Researcher: The surface in question is a patch of helices with an adjoining loop, on coiled-coil domain-containing protein 22 from Cellvibrionales. The binder is a nanobody, numbered sequentially rather than by an antibody scheme.

The target sequence is MGKREAYIEKAQAKIDEQAAKIDGLKARLKGEVADKKIETHEQIDKLESKLKTAKGKLAEVADAAEDNWEKLAGKFDDLADDLGAAVKKFFR

The starting nanobody is QVQLVESGGGLVQAGGSLRLSCAASGFTISNSALYWYRQAPGKEREWVAAISASDGSKRYADSVKGRFTISRDNAKNTVYLQMNSLKPEDTAVYYCNVFDLSDSFRIKNYWGQGTQVTVSA

Modelled complex:
């Protein structure tokens, strides 16, 4: 198993974890009292957009030259941290 | 079932040429990042060449630049490595490696079984 392959497996697991949390938020909104706010839907959409952006960066890591993928992995780490922080706000 | 099968390796004299093939089944290479690696006895696996999924750009390790050419044929679902001006230090097992990027939610990585290339002095 190569170094890049191992990184991508760990990064994919981080993404899967956040995706599951976002799915949980969506399910909680469906299960609450019928009074739903459009602002909450917009916030969920923003989380899904951040998730998509992080996934796109990970695809770039997989597609990168051997001497460049670690630099892109650093950019993915930043995006994953930003996503994690944004998701965490909904559990306070 | 996903499979990558390398072929075209063998014994060749220094200065000679070989063309390696890597046939893919179970997925389509058109939306994949494509790589060749090699591993000489007692050494770590090293990168040789790549084709980018996003723009089709080709990249090579310095040790093979100008001598090796990576290519693909999407209709045959096959990746190639044309190896010219072979040297004894090119002796290795050559591996095809693919990141399938067609599913935006899951990146999948596949390796072939490898094909032996031996370059005699």
């Amino acid at each position: 198993m190569g170094k890049r392959e191992a990184y991508i497996e760990k990064a994919q697991a981080k993404i899967d974890e956040q995706a599951a949390k976002i799915d949980g938020l969506k399910a909680r909104l469906k299960g609450e009292v019928a009074d739903k706010k459009i602002e909450t839907h917009e916030q969920i959409d923003k989380l899904e957009s951040k998730l998509k952006t992080a996934k796109g960066k990970l695809a770039e890591v997989a597609d990168a030259a051997e001497d460049n993928w670690e630099k892109l992995a650093g950019k993915f780490d930043d995006l994953a941290d930003d996503l994690g922080a944004a998701v965490k706000k909904f559990f306070r | 079932q996903v499979q990558l099968v390398e072929s075209g390796g063998g014994l060749v004299q220094a200065g000679g040429s070989l063309r390696l093939s890597c046939a893919a089944s179970g997925f389509t290479i058109s939306n994949s990042a494509l790589y060749w690696y090699r591993q000489a006895p007692g050494k770590e696996r090293e990168w040789v060449a790549a084709i980018s999924a996003s723009d089709g750009s080709k990249r090579y390790a310095d040790s093979v630049k100008g001598r090796f050419t990576i290519s693909r044929d999407n209709a045959k679902n096959t990746v190639y490595l044309q190896m010219n001006s072979l040297k004894p230090e090119d002796t290795a097992v050559y591996y095809c490696n693919v990141f399938d990027l067609s599913d935006s939610f899951r990146i999948k990585n596949y390796w072939g079984q490898g094909t032996q290339v031996t370059v005699s002095a």

Modeller: Every structure and outcome here is computed, and none is measured. Each mutant is compared with the parent, meaning the best design so far. The starting design has no reliable pose on the target.

Researcher: Does I107T, in CDR3, strengthen the binder's hold on the target?

Modeller: No, predicted binding gets weaker. A hydrophobic side chain becomes smaller and polar, but neither version settles into a trustworthy pose, so contacts cannot explain the result. I107 stays.

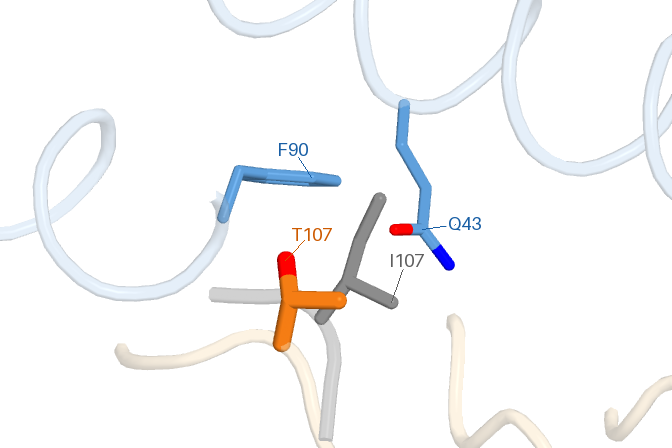
I107T near target Q43 and F90, with the old binder laid onto the new pose, the old side chain gray, the new one orange and target residues blue. Dashes in these pictures mark polar contacts in a single prediction; the text goes by what most predictions agree on, which may be fewer bonds.

Researcher: Do R59Y in CDR2 and R106K in CDR3 together improve recognition?

Modeller: No, predicted recognition worsens. One arginine becomes aromatic and the other keeps its charge as lysine. The pose remains uncertain and the cause is unclear. Both arginines stay.

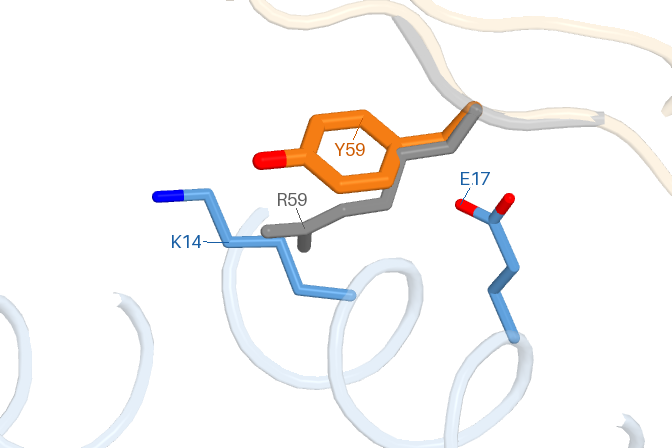
R59Y near target K14 and E17, with the old binder laid onto the new pose.

Researcher: Would Y35H, in CDR1, be a gain or a loss?

Modeller: A large predicted gain. A defined pose appears, with H35 hydrogen bonding to the backbone of target A62. Histidine is shorter than tyrosine, and its ring nitrogens may sit at a better distance from that backbone. This mutant becomes the parent.

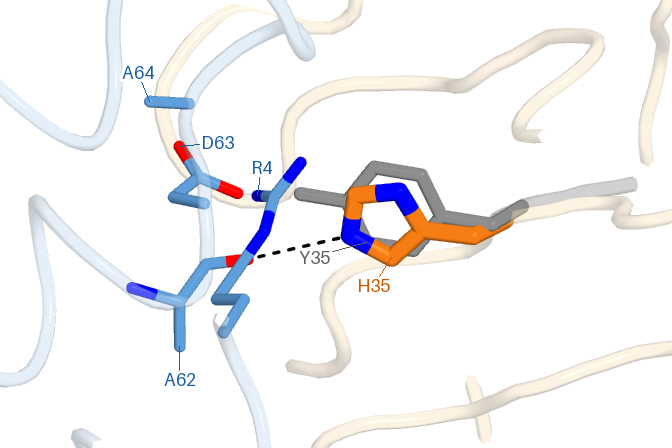
Y35H with target R4, A62, D63 and A64.

Researcher: Do S52N in CDR2 and F99L in CDR3 give better affinity than the parent has?

Modeller: No, predicted affinity is far poorer. In the parent, S52 hydrogen bonds to target D63, and F99 lies against target R4, I8 and A62. The mutant has no dependable pose. Losing the flat ring or enlarging the serine could be responsible, and neither replacement is kept.

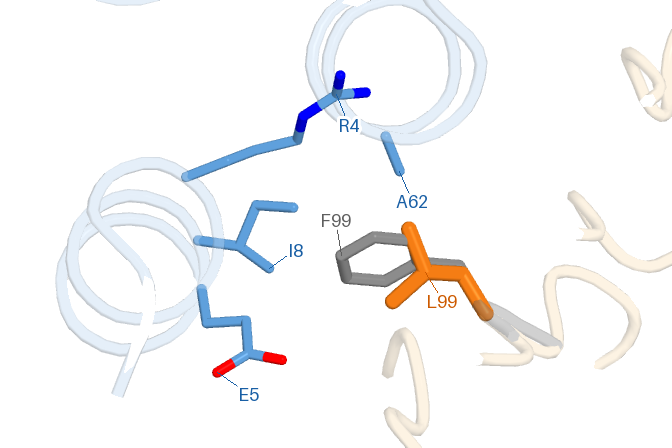
F99L with target R4, E5, I8 and A62.

Researcher: Do A53Q in CDR2 and F99Y strengthen the hold?

Modeller: Yes, modelled binding strengthens. Q53 keeps alanine's backbone hydrogen bond to target D63, and Y99 covers the same residues as phenylalanine. Elsewhere, binder N109 gains a hydrogen bond to target E5. The credit cannot be divided, and both replacements enter the parent.

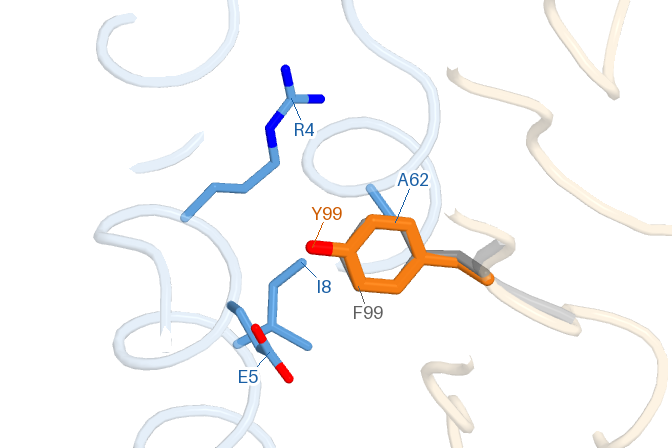
F99Y with target R4, E5, I8 and A62.

Researcher: Does H35M improve recognition?

Modeller: No, it is predicted to worsen greatly. The hydrogen bond to the target's A62 backbone disappears, and methionine only grazes target R4 and A62. Binder L101 and I107 find new packing, but W47 leaves target A65, Y99 leaves target R4, and F105 loses its backbone bond to target Q12. As tyrosine also fares poorly, the site seems to need a compact hydrogen-bonding group. H35 stays.

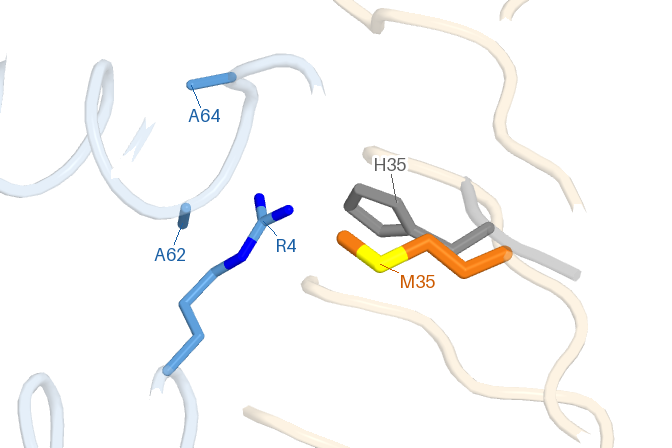
H35M with target R4, A62 and A64.

Researcher: Would L101A, in CDR3, be a gain or a loss?

Modeller: Neither, in the prediction. Leucine's packing on target A59 gives way to a backbone hydrogen bond to target K55. Binder D103 also bonds to K55, and F105 and I107 add packing, while S54 lets go of target D63 and Y99 of target R4. These shifts may cancel out. The parent keeps L101.

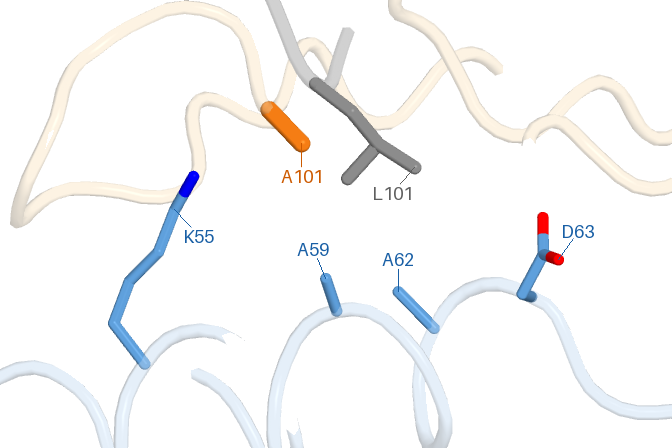
L101A with target K55, A59, A62 and D63.

Researcher: Does I107V give better affinity than the parent has?

Modeller: Yes, better computed affinity. Like isoleucine, valine packs on target I8 and L58 and makes a backbone hydrogen bond to target Q12. Binder L101 and D103 now form backbone bonds to target K55, and F105 reaches target L51, although Y99 loses packing on target R4 and N109 on target E5. The smaller side chain may let CDR3 settle closer. V107 is carried forward.

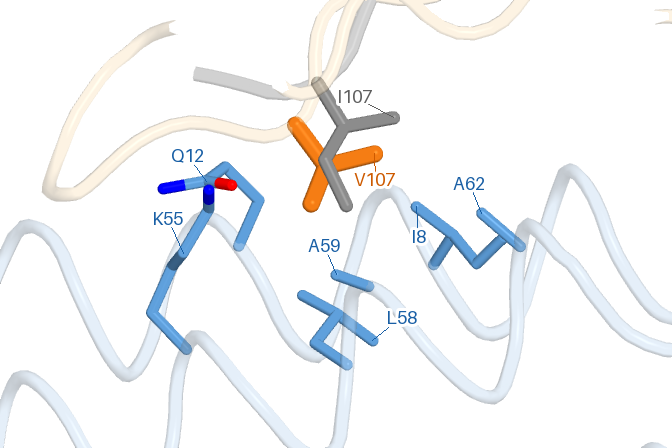
I107V with target I8, Q12, K55, L58, A59 and A62.

Researcher: Do S52N and the CDR3 replacement N109H strengthen the hold?

Modeller: No, predicted binding gets much weaker. Hydrogen bonds from S52 to target D63 and from N109 to target E5 both give way to simple packing. Binder V107 gains contact with target K55, but W47 loses target A65. Leaving those acidic residues without these partners is a plausible cost. The parent stands.

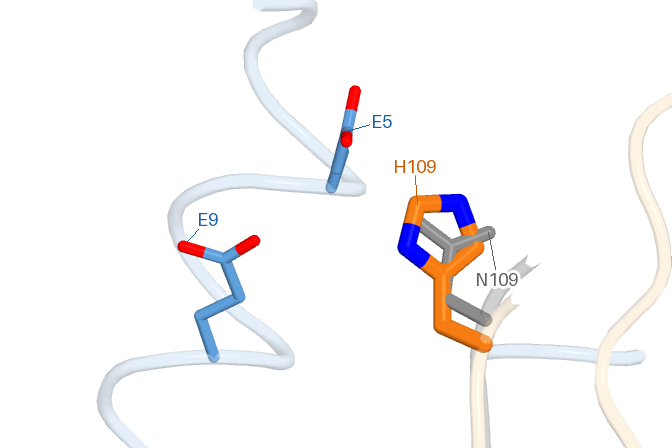
N109H with target E5 and E9.

Researcher: Do S52N and L101S improve recognition?

Modeller: No, modelled recognition worsens. Here N52 does hydrogen bond to target D63, and packs on it, but neighbouring S54 loses its bonds to that residue. S101 keeps the backbone bond to target K55 without leucine's packing on target A59, and V107 trades target I8 for K55. Since alanine is tolerated at 101, the asparagine is a suspect, though serine's polarity could also matter. Neither is kept.

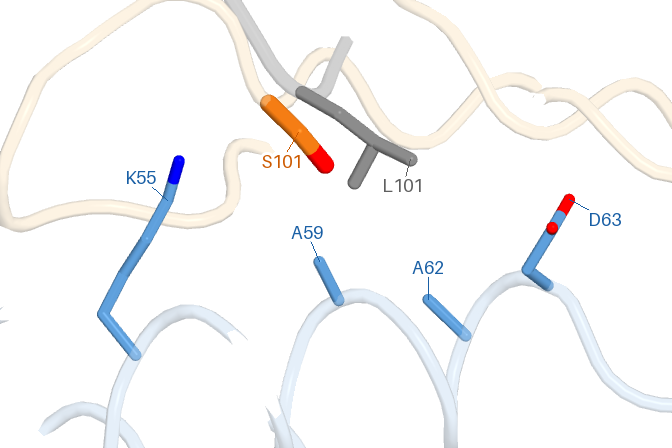
L101S with target K55, A59, A62 and D63.

Researcher: Would I51H, in CDR2, be a gain or a loss?

Modeller: Neither is predicted. Isoleucine and histidine both merely brush target D63, so the interface probably depends little on this side chain. The parent is unchanged.

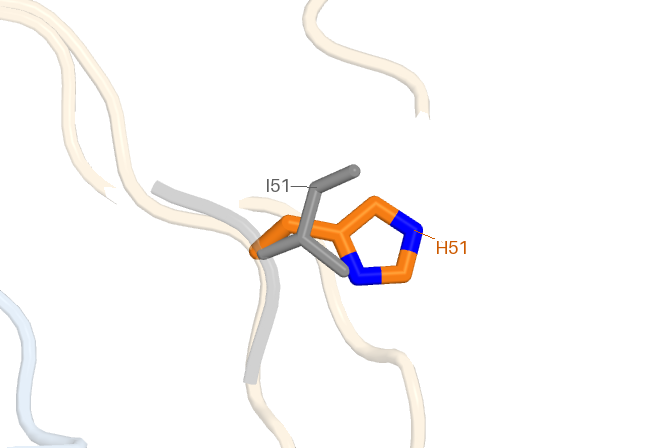
I51H, with no target residue close enough to be drawn.

Researcher: Do S52T and R106S give better affinity than the parent has?

Modeller: No, poorer predicted affinity. Threonine has a hydroxyl too, yet it packs on target D63 without serine's hydrogen bond. R106 packs on target Q12 and forms a salt bridge with target D16, whereas the short, neutral serine hardly reaches target Q12 and K55. Either loss could account for the result, and both replacements are dropped.

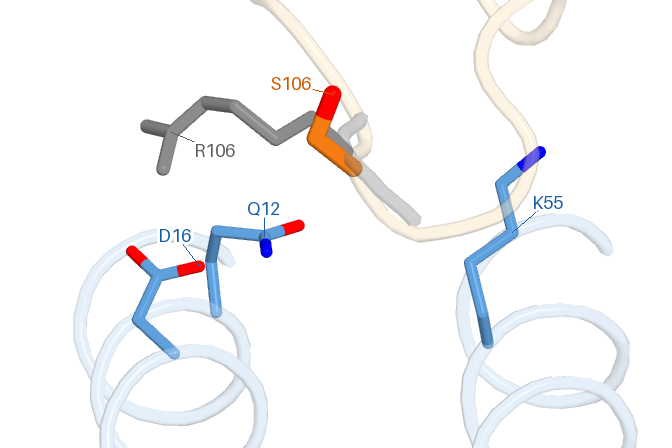
R106S with target Q12, D16 and K55.

Researcher: Does I51H combined with S104Q, in CDR3, strengthen the hold?

Modeller: Yes, it strengthens predicted binding. H51 stays marginal to target D63. S104 only skims target K55, while the longer glutamine packs against target K52. Because I51H alone makes little difference on the same parent, S104Q is the likely source. Both are carried forward.

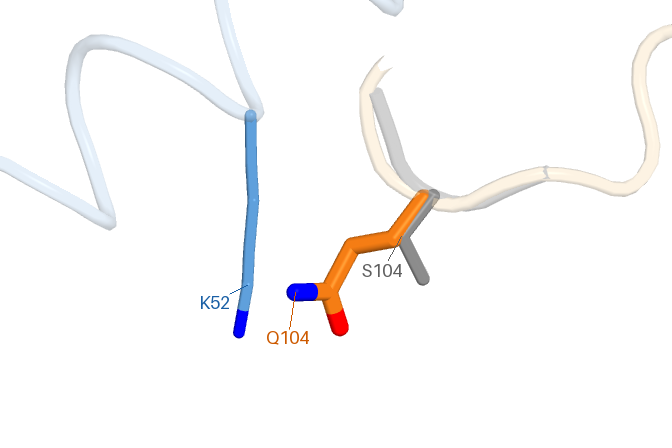
S104Q with target K52.

Researcher: Do D103Q and F105M, both in CDR3, improve recognition?

Modeller: No, computed recognition is far worse. The backbone bonds from 103 to target K55 and from 105 to target Q12 survive. However, methionine lacks phenylalanine's packing on target L51 and K52, and binder L101 loses its bond to K55. The missing ring may matter, as may removing a negative charge near target lysines. The parent stays.

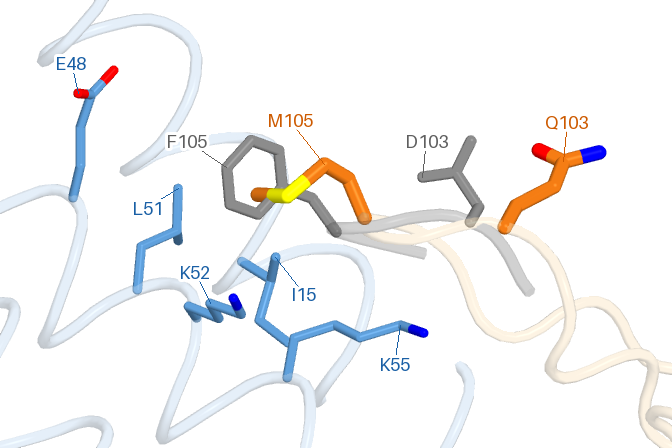
F105M and D103Q with target I15, E48, L51, K52 and K55.

Researcher: Would Q53K with V107M be a gain or a loss?

Modeller: A large predicted loss. K53 retains the backbone bond to target D63. M107 packs on target L58 and A62, giving up valine's contact with target I8 and its backbone bond to target Q12. Binder Q104 gains a backbone bond to target K55, but L101 and D103 lose theirs, and F105 leaves target L51. The long methionine may displace CDR3, though the lysine could contribute. Neither is kept.

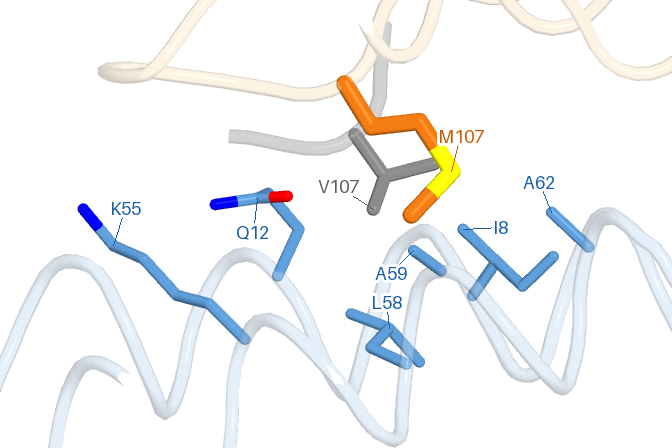
V107M with target I8, Q12, K55, L58, A59 and A62.

Researcher: Do R59T and F105A give better affinity than the parent has?

Modeller: No, far poorer in the prediction. T59 packs on target A65 as arginine does, but A105 has no lasting contact, losing target Q12, L51 and K52. Binder L101 picks up target D63, while it and D103 release target K55, and W47 leaves A65. This again suggests that the ring at 105 supports the loop, although R59T may share the cost. The parent is retained.

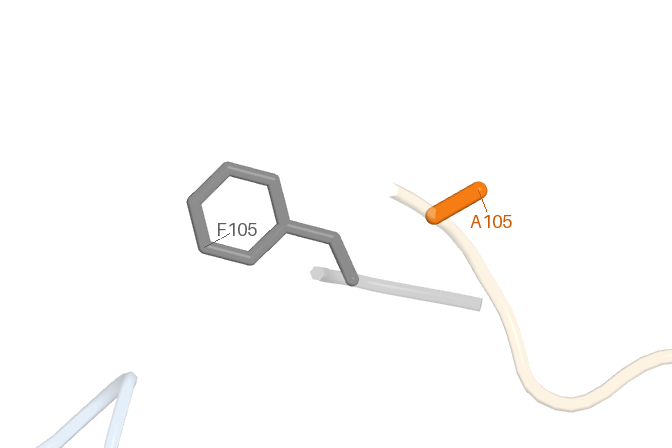
F105A, with the old binder laid onto the new pose and no target residue close enough to be drawn.

Researcher: Which design is best overall?

Modeller: The one carrying Y35H, I51H, A53Q, F99Y, S104Q and I107V. It is predicted to bind far better than the start, with a confidently modelled interface.

Its sequence is QVQLVESGGGLVQAGGSLRLSCAASGFTISNSALHWYRQAPGKEREWVAAHSQSDGSKRYADSVKGRFTISRDNAKNTVYLQMNSLKPEDTAVYYCNVYDLSDQFRVKNYWGQGTQVTVSA

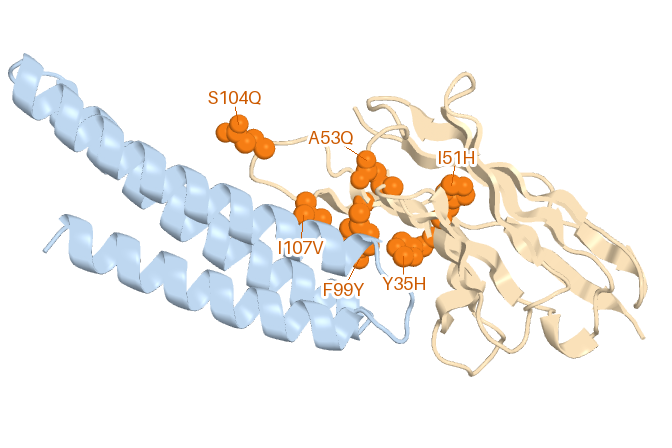
The whole final complex, with the target pale blue, the binder pale orange and side chains that differ from the start as orange spheres.

Researcher: What does this target want from a binder?

Modeller: Where the target's helix runs into its loop, the predictions favor compact polar partners: H35 for the backbone of target A62, and S52 and S54 for target D63. Binder W47 and R59 cover target A65.

Along the helices, they favor an aromatic ring at 99 against target I8 and A62, phenylalanine at 105 against target L51 and K52, and a small hydrophobic valine at 107 against target I8 and L58. Glutamine at 104 reaches target K52, while the backbone of 101 and 103 holds target K55. Binder R106 pairs with target D16, and N109 and W111 hydrogen bond to target E5.

Position 51 tolerates histidine, and 101 tolerates alanine. The clearest things to avoid are tyrosine and methionine at 35. The predictions also disfavor enlarging S52, removing the ring at 99 or 105, lengthening V107, and replacing R106 or N109, though that evidence comes from paired replacements.